The target was subunit B of an aspartyl-tRNA(Asn) or glutamyl-tRNA(Gln) amidotransferase from unclassified Caudoviricetes, or possibly one domain of it.

Target sequence: MEPDGPLTGGLPFHSDETMMFACRSPTKEEISNQLDELIADNQDKAKAVFDKPQLIDWFVGQIMKKHGGKPDPNFVRRLADDKLILEV

Starting minibinder: PPSIFDELKEEYRGYFRRLEVSDEETDRFVESFRRITAKLNMSREELRHAFAKQFMRYEPKRLLELAAAAAQ

Predicted starting complex, target first:
């Protein structure tokens, strides 16, 4: 009889992704910090970018999913590249 | 004792020179590698492996640049 009650009661706190839906686009600094967190939490995958550069797309994908597709994916990719891809 | 980055620069010096890369450009390549690896806490073995992969990826791109320049 109450099919949707659990969905609304699940995330009232500001400690997770719920704050990301406060009706604003993330800033460059917010995306950069989130990429740093992903890298710190996924060291083996970040190191593997040197063997498999396409793994950078995983990091970009996580950021895009976190923000519901709102950020420009090329902008997110450039931020990720600055952290993990050799610029020559 | 020399850092791993100094060792890699010396080890790859001949390879960079054959690609017509100046010593200054080589320094920038190694410095960029140091910068992007600084926050990853990599061992010397991991750094050596990753650098080899970066150079193997760089080399064909550099050869294309040299070929394009010769065609102009």
């Amino acid at each position: 009889m109450e099919p949707d009650g659990p969905l609304t009661g699940g995330l009232p706190f500001h400690s997770d992704e719920t704050m990301m839906f406060a009706c604003r686009s993330p800033t460059k600094e917010e995306i950069s910090n989130q990429l740093d967190e992903l890298i710190a939490d996924n060291q083996d995958k970040a190191k593997a970018v040197f063997d498999k550069p396409q793994l950078i797309d995983w990091f970009v994908g996580q950021i895009m999913k976190k923000h519901g597709g709102k950020p420009d994916p090329n902008f997110v990719r450039r931020l990720a590249d600055d952290k993990l891809i050799l610029e020559v | 004792p020399p850092s791993i980055f100094d060792e890699l620069k010396e080890e790859y010096r001949g390879y960079f020179r054959r690609l017509e890369v100046s010593d200054e450009e080589t320094d920038r390549f190694v410095e960029s590698f140091r910068r992007i690896t600084a926050k990853l806490n990599m061992s010397r073995e991991e750094l050596r492996h990753a650098f080899a992969k970066q150079f193997m990826r760089y080399e064909p791109k550099r050869l294309l640049e040299l070929a394009a320049a010769a065609a102009q």

Every structure and every verdict on binding here came from computation, not from experiment.

## Variant 1

We began with the binder substitutions R18->A/A52->F, which performed about as well as the starting design in silico. Neither position, in helix 1 and helix 3 respectively, made lasting contact with the target before or after, which may explain the tie. The starting design remained the current lead.

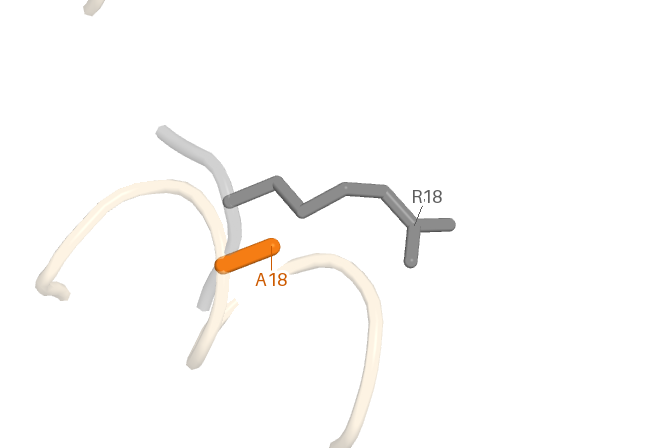
R18->A, with no target residue near enough to draw; close-ups show old side chains in gray, new ones in orange and target residues in blue. Throughout, dashed lines are the polar contacts of just the one model drawn; the text counts only contacts that most of the models share.

## Variant 2

S32->D/R57->M gave a poorer predicted binder. Position 32, in helix 2, only grazed target L86 either way. In helix 3, methionine kept arginine's contact with target P53 but lost its hydrogen bond to the backbone of target F50, a plausible source of the decline.

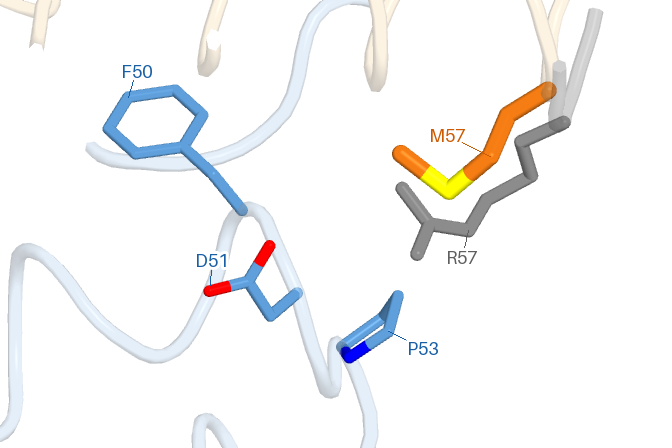
R57->M beside target F50, D51 and P53.

## Variant 3

M42->R/Q54->V badly underperformed in silico. The binder's loop residue M42 had rested against target K47 and F50, and its helix 3 residue Q54 against target F50 and L86. The variant could not be placed reliably. Arginine may have been repelled by the target lysine, or valine may have been too short.

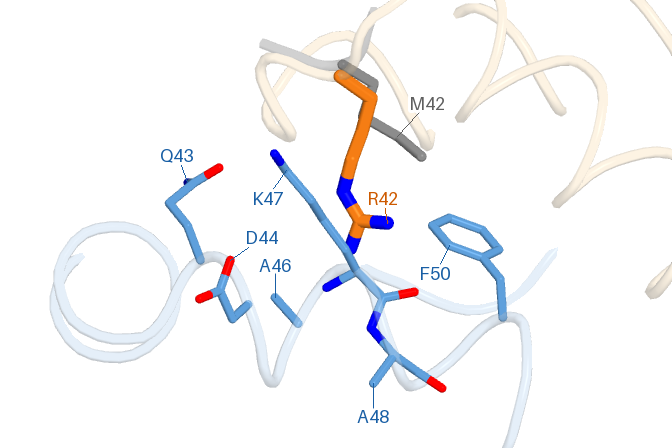
M42->R, overlaid on the earlier pose, near target K47 and F50.

## Variant 4

Next came I36->E/K53->N, a far poorer predicted binder. From helix 2, I36 had nestled among target F50, K83, I85 and L86, while K53 in helix 3 had met target D51. No dependable complex emerged, perhaps because burying a charge in that largely hydrophobic patch was costly.

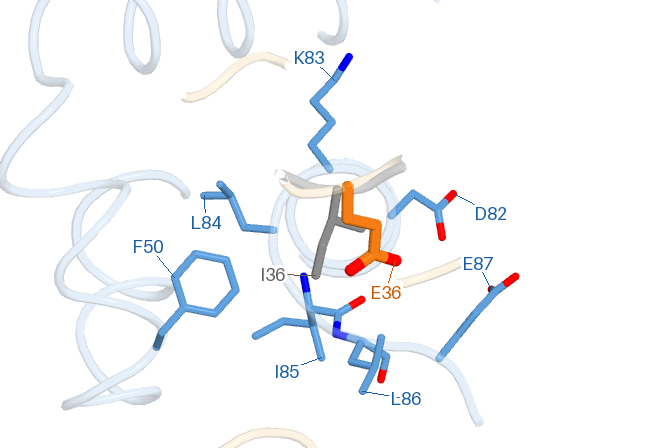
I36->E, overlaid on the earlier pose, among target F50, K83, I85 and L86.

## Variant 5

K53->I/Y58->F, both in helix 3, outperformed the current lead in silico. Lysine had lain against target D51, whereas isoleucine only brushed target F50 and D51. Phenylalanine kept tyrosine's contact with target V88 while shedding the hydroxyl. These contacts did not explain the gain, and neither substitution was tested alone. Both were carried forward.

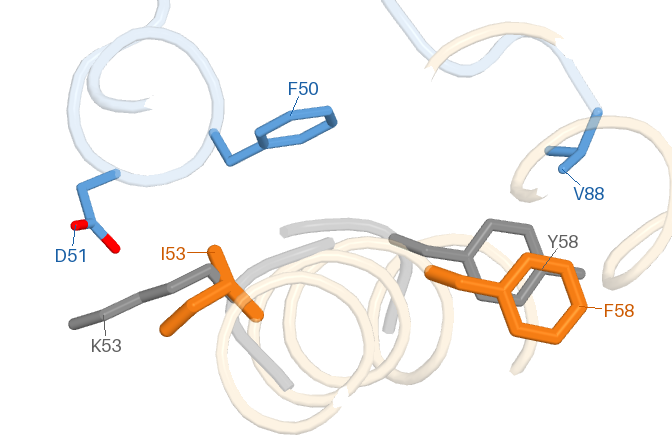
K53->I/Y58->F with target F50, D51 and V88.

## Variant 6

On that new background, V21->A/Q54->E underperformed severely in silico. The binder's loop residue V21 had no persistent target contact, but Q54 had sat against target F50 and L86. The variant's placement was uncertain; a negative charge may have suited those nonpolar neighbours poorly.

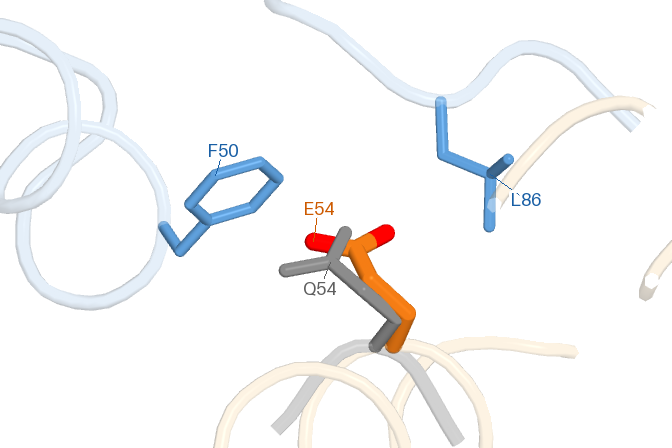
Q54->E, overlaid on the earlier pose, near target F50 and L86.

## Variant 7

With S32->Y/Q54->N, the design became a much poorer predicted binder, without a trustworthy binding position. Serine had skimmed target L86 and E87, where tyrosine may have been too bulky. Asparagine kept glutamine's amide but shortened its reach, possibly falling short of target F50 and L86.

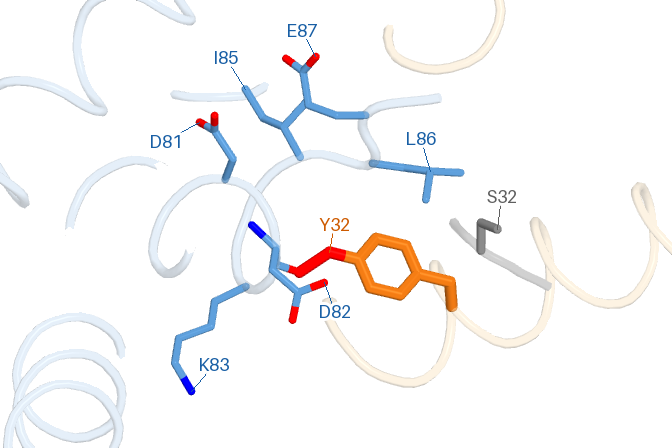
S32->Y near target K83, L86 and E87.

## Variant 8

F29->L/M42->F underperformed by a wide margin in silico. In helix 2, F29 had touched target L86 and V88, and leucine held neither. F42 retained methionine's contacts with target K47 and F50.

Elsewhere, binder F33 and F55 picked up target F50 and L86 respectively. However, binder I36 lost target K83, L40 lost target F50, and R57 lost its hydrogen bond to that residue's backbone. This suggested an unfavorable shift across the interface, which either substitution could have caused.

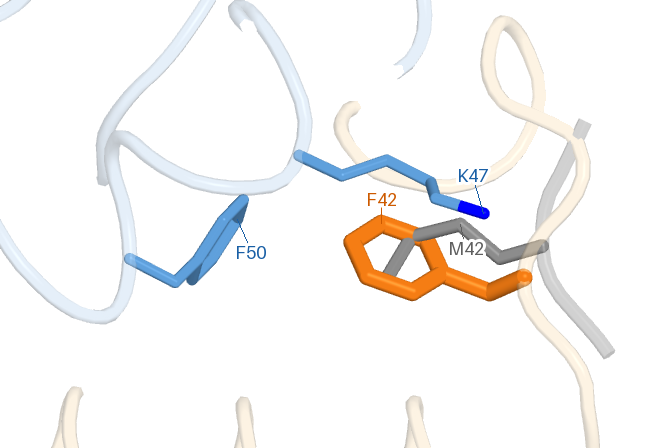
M42->F beside target K47 and F50.

## Variant 9

I36->M/L40->A produced a far poorer predicted binder. In the current lead, I36 contacted target F50 and K83 through L86, while the loop residue L40 covered target F50 and L84. The modelled complex became unreliable, perhaps because flexible methionine and small alanine could not reproduce the fit of the branched side chains.

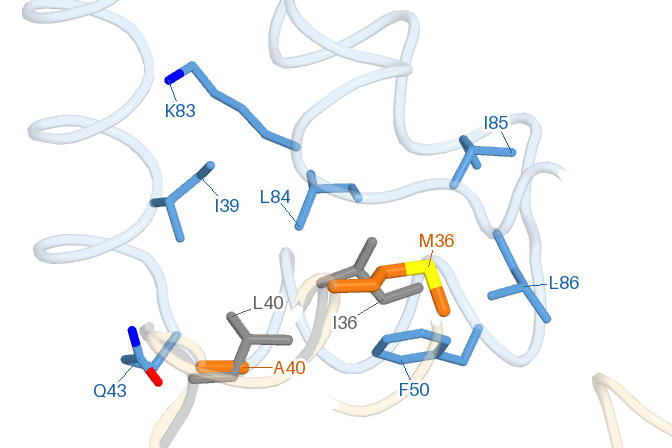
I36->M/L40->A, overlaid on the earlier pose, with target F50, L84 and L86.

## Variant 10

F33->I/I36->D, both in helix 2, greatly underperformed in silico. F33 had made only glancing contact with target F50 and L86, whereas I36 sat well within that patch. No convincing arrangement was found. As with glutamate earlier, an acid at position 36 was the likelier culprit.

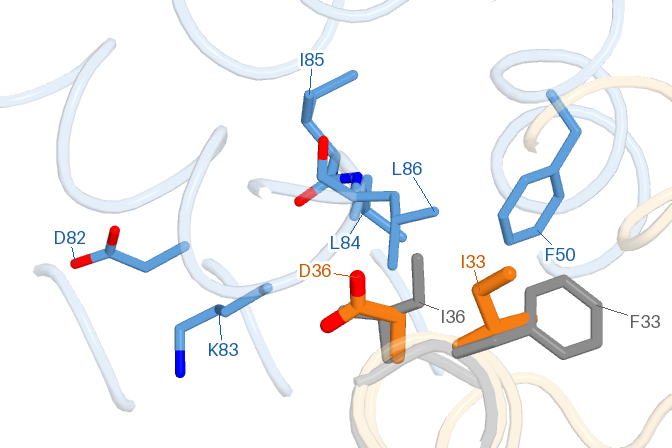
F33->I/I36->D, overlaid on the earlier pose, near target F50, I85 and L86.

## Variant 11

The helix 3 pair E46->A/H49->F made a much poorer predicted binder. E46 had formed a salt bridge with target K47, and H49 a hydrogen bond with target D51. Neither new side chain could supply those polar interactions, which may be why the binder found no settled position.

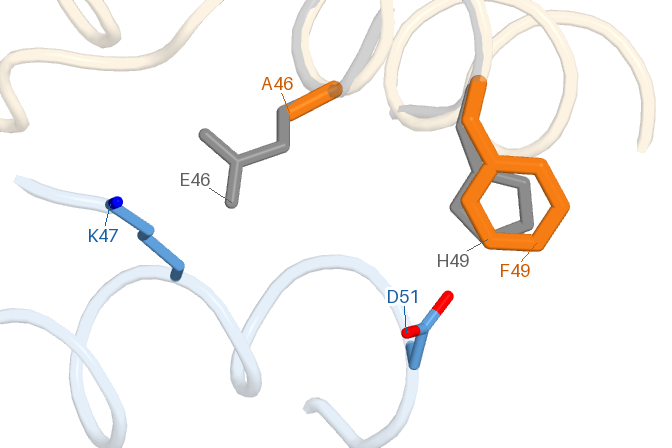
E46->A/H49->F, overlaid on the earlier pose, with target K47 and D51.

## Variant 12

S32->G/A71->L made a better predicted binder. Serine had lightly touched target L86 and E87, and glycine grazed only the leucine. Position 71, late in helix 3, had no lasting target contact in either form. The contacts offered no clear explanation, so the credit stayed with the pair, which joined the current lead.

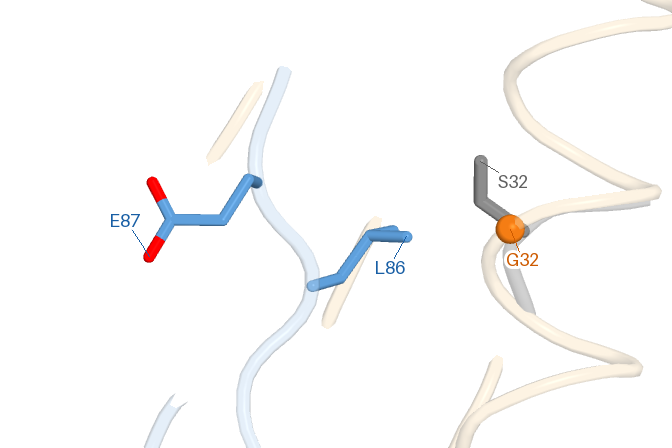
S32->G beside target L86 and E87.

## Variant 13

Against that lead, R57->L/F58->I underperformed heavily in silico. Arginine had hydrogen-bonded to the backbone of target F50 and D51 and leaned on target P53; leucine merely brushed target F50. I58 still reached target V88.

Binder H49 also lost its hydrogen bond to target D51. New packing by binder F33, on target F50 and L86, and by binder Q54, on target F50, apparently could not make up for the missing polar contacts.

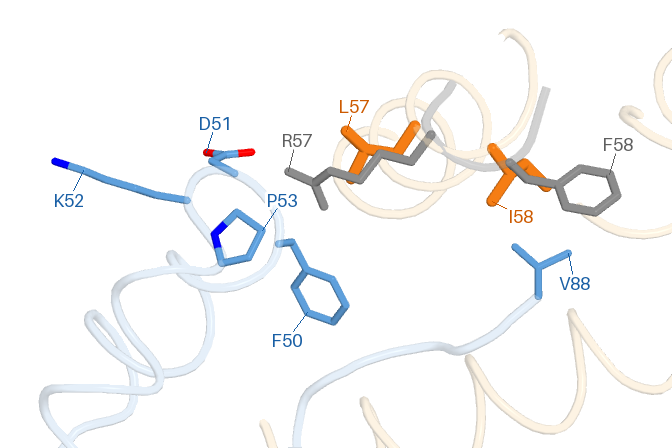
R57->L/F58->I with target F50, D51, P53 and V88.

## Variant 14

M42->T/E46->K was a far poorer predicted binder, and its docking was uncertain. Threonine offered less hydrophobic surface where methionine had met target K47 and F50. Lysine reversed the charge that had paired with target K47, possibly turning attraction into repulsion.

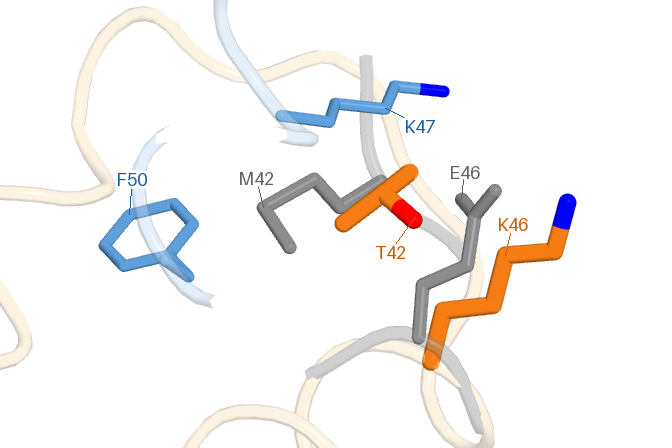
M42->T/E46->K, overlaid on the earlier pose, near target K47 and F50.

## Variant 15

A50->E/F58->L sharply underperformed in silico. From helix 3, binder A50 had fitted against target F50, and binder F58 against target V88. The variant yielded no credible complex. Glutamate may have been too large and too polar beside the target's ring, although losing the binder's own ring could also have mattered.

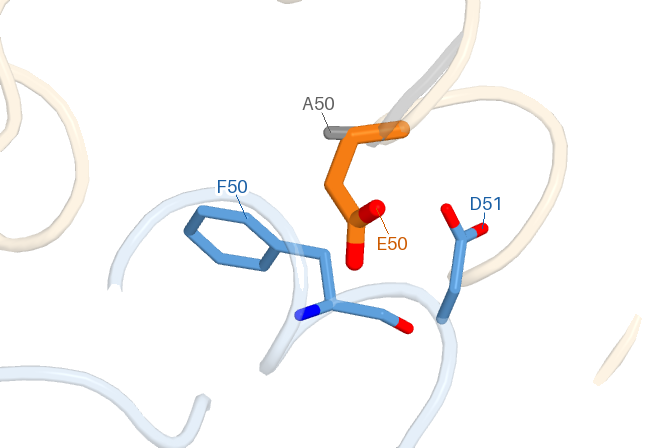
A50->E, overlaid on the earlier pose, beside target F50 and D51.

## Variant 16

In the binder's loop, K39->R/L40->A gave a much poorer predicted binder. K39 had formed a salt bridge with target D36 and a backbone hydrogen bond with target Q43, despite lying near the like-charged target K83. The new contacts could not be established. Since arginine kept the charge, suspicion fell on trimming L40, which had covered target F50 and L84.

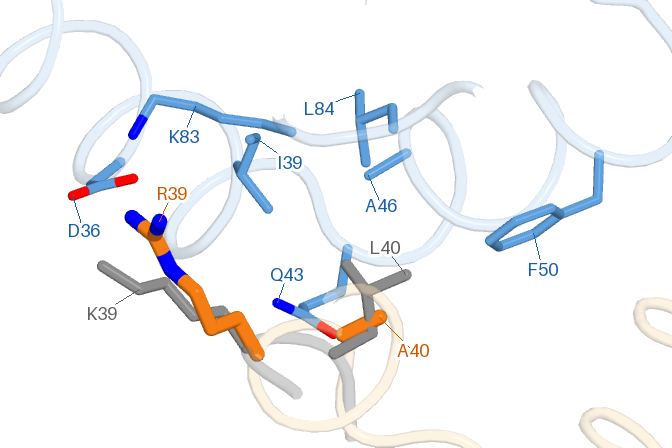
K39->R/L40->A, overlaid on the earlier pose, with target D36, Q43, F50 and L84.

## Variant 17

R35->L/N41->V underperformed drastically in silico. R35, in helix 2, had hydrogen-bonded to the backbone of target D82. The binder's N41 had touched target Q43 and made backbone hydrogen bonds with target Q43 and K47. The variant had no secure placement; leucine could not replace arginine's bond, and branched valine may have distorted the loop.

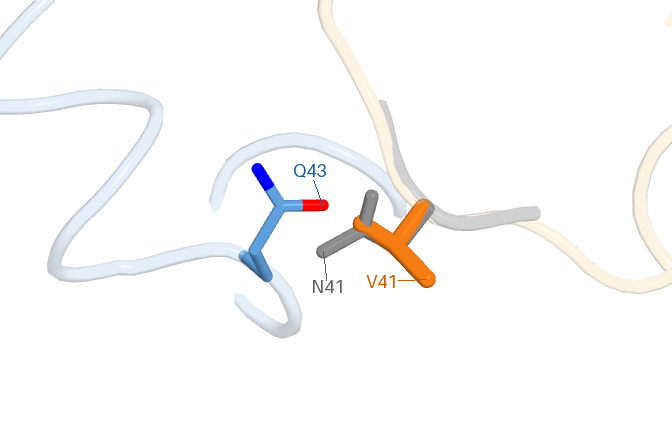
N41->V, overlaid on the earlier pose, beside target Q43.

## The resulting design

The best design carried S32->G/K53->I/Y58->F/A71->L, from variants 5 and 12, and was a far better predicted binder than the start.

Final sequence: PPSIFDELKEEYRGYFRRLEVSDEETDRFVEGFRRITAKLNMSREELRHAFAIQFMRFEPKRLLELAAAALQ

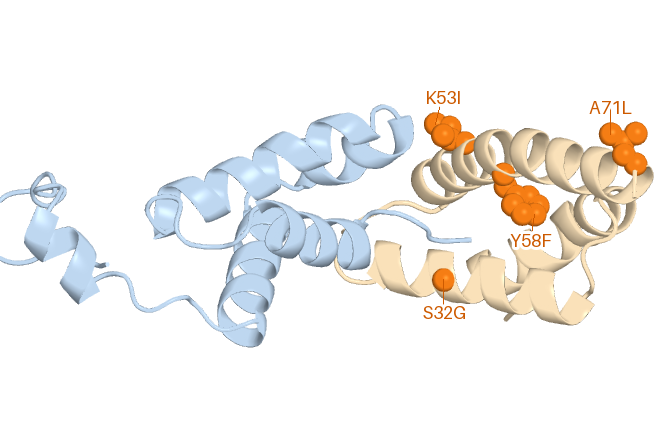
The final complex, with the target pale blue, the binder pale orange and side chains that differ from the start as orange spheres.

## What the predictions favored

The predictions favored hydrophobic cover for target F50 and the stretch from target L84 to V88. On the binder, that meant branched I36 and L40, flexible M42, small A50 and aromatic rings at 29 and 58, supported by neutral T37 and Q54.

Around this core, they favored matched polar partners: binder E46 for target K47, H49 for target D51, and K39 for target D36. Binder R35 and R57 offered long hydrogen-bond donors to the target's backbone, while the binder loop at N41 engaged target Q43 and K47.

Because substitutions came in pairs, each positional preference remained an inference. The computed gains left that core largely intact, and the losses argued against putting acids at binder positions 36, 50 or 54, shrinking the core's side chains, reversing the charge at 46, or trading hydrogen-bonding side chains for hydrophobic ones.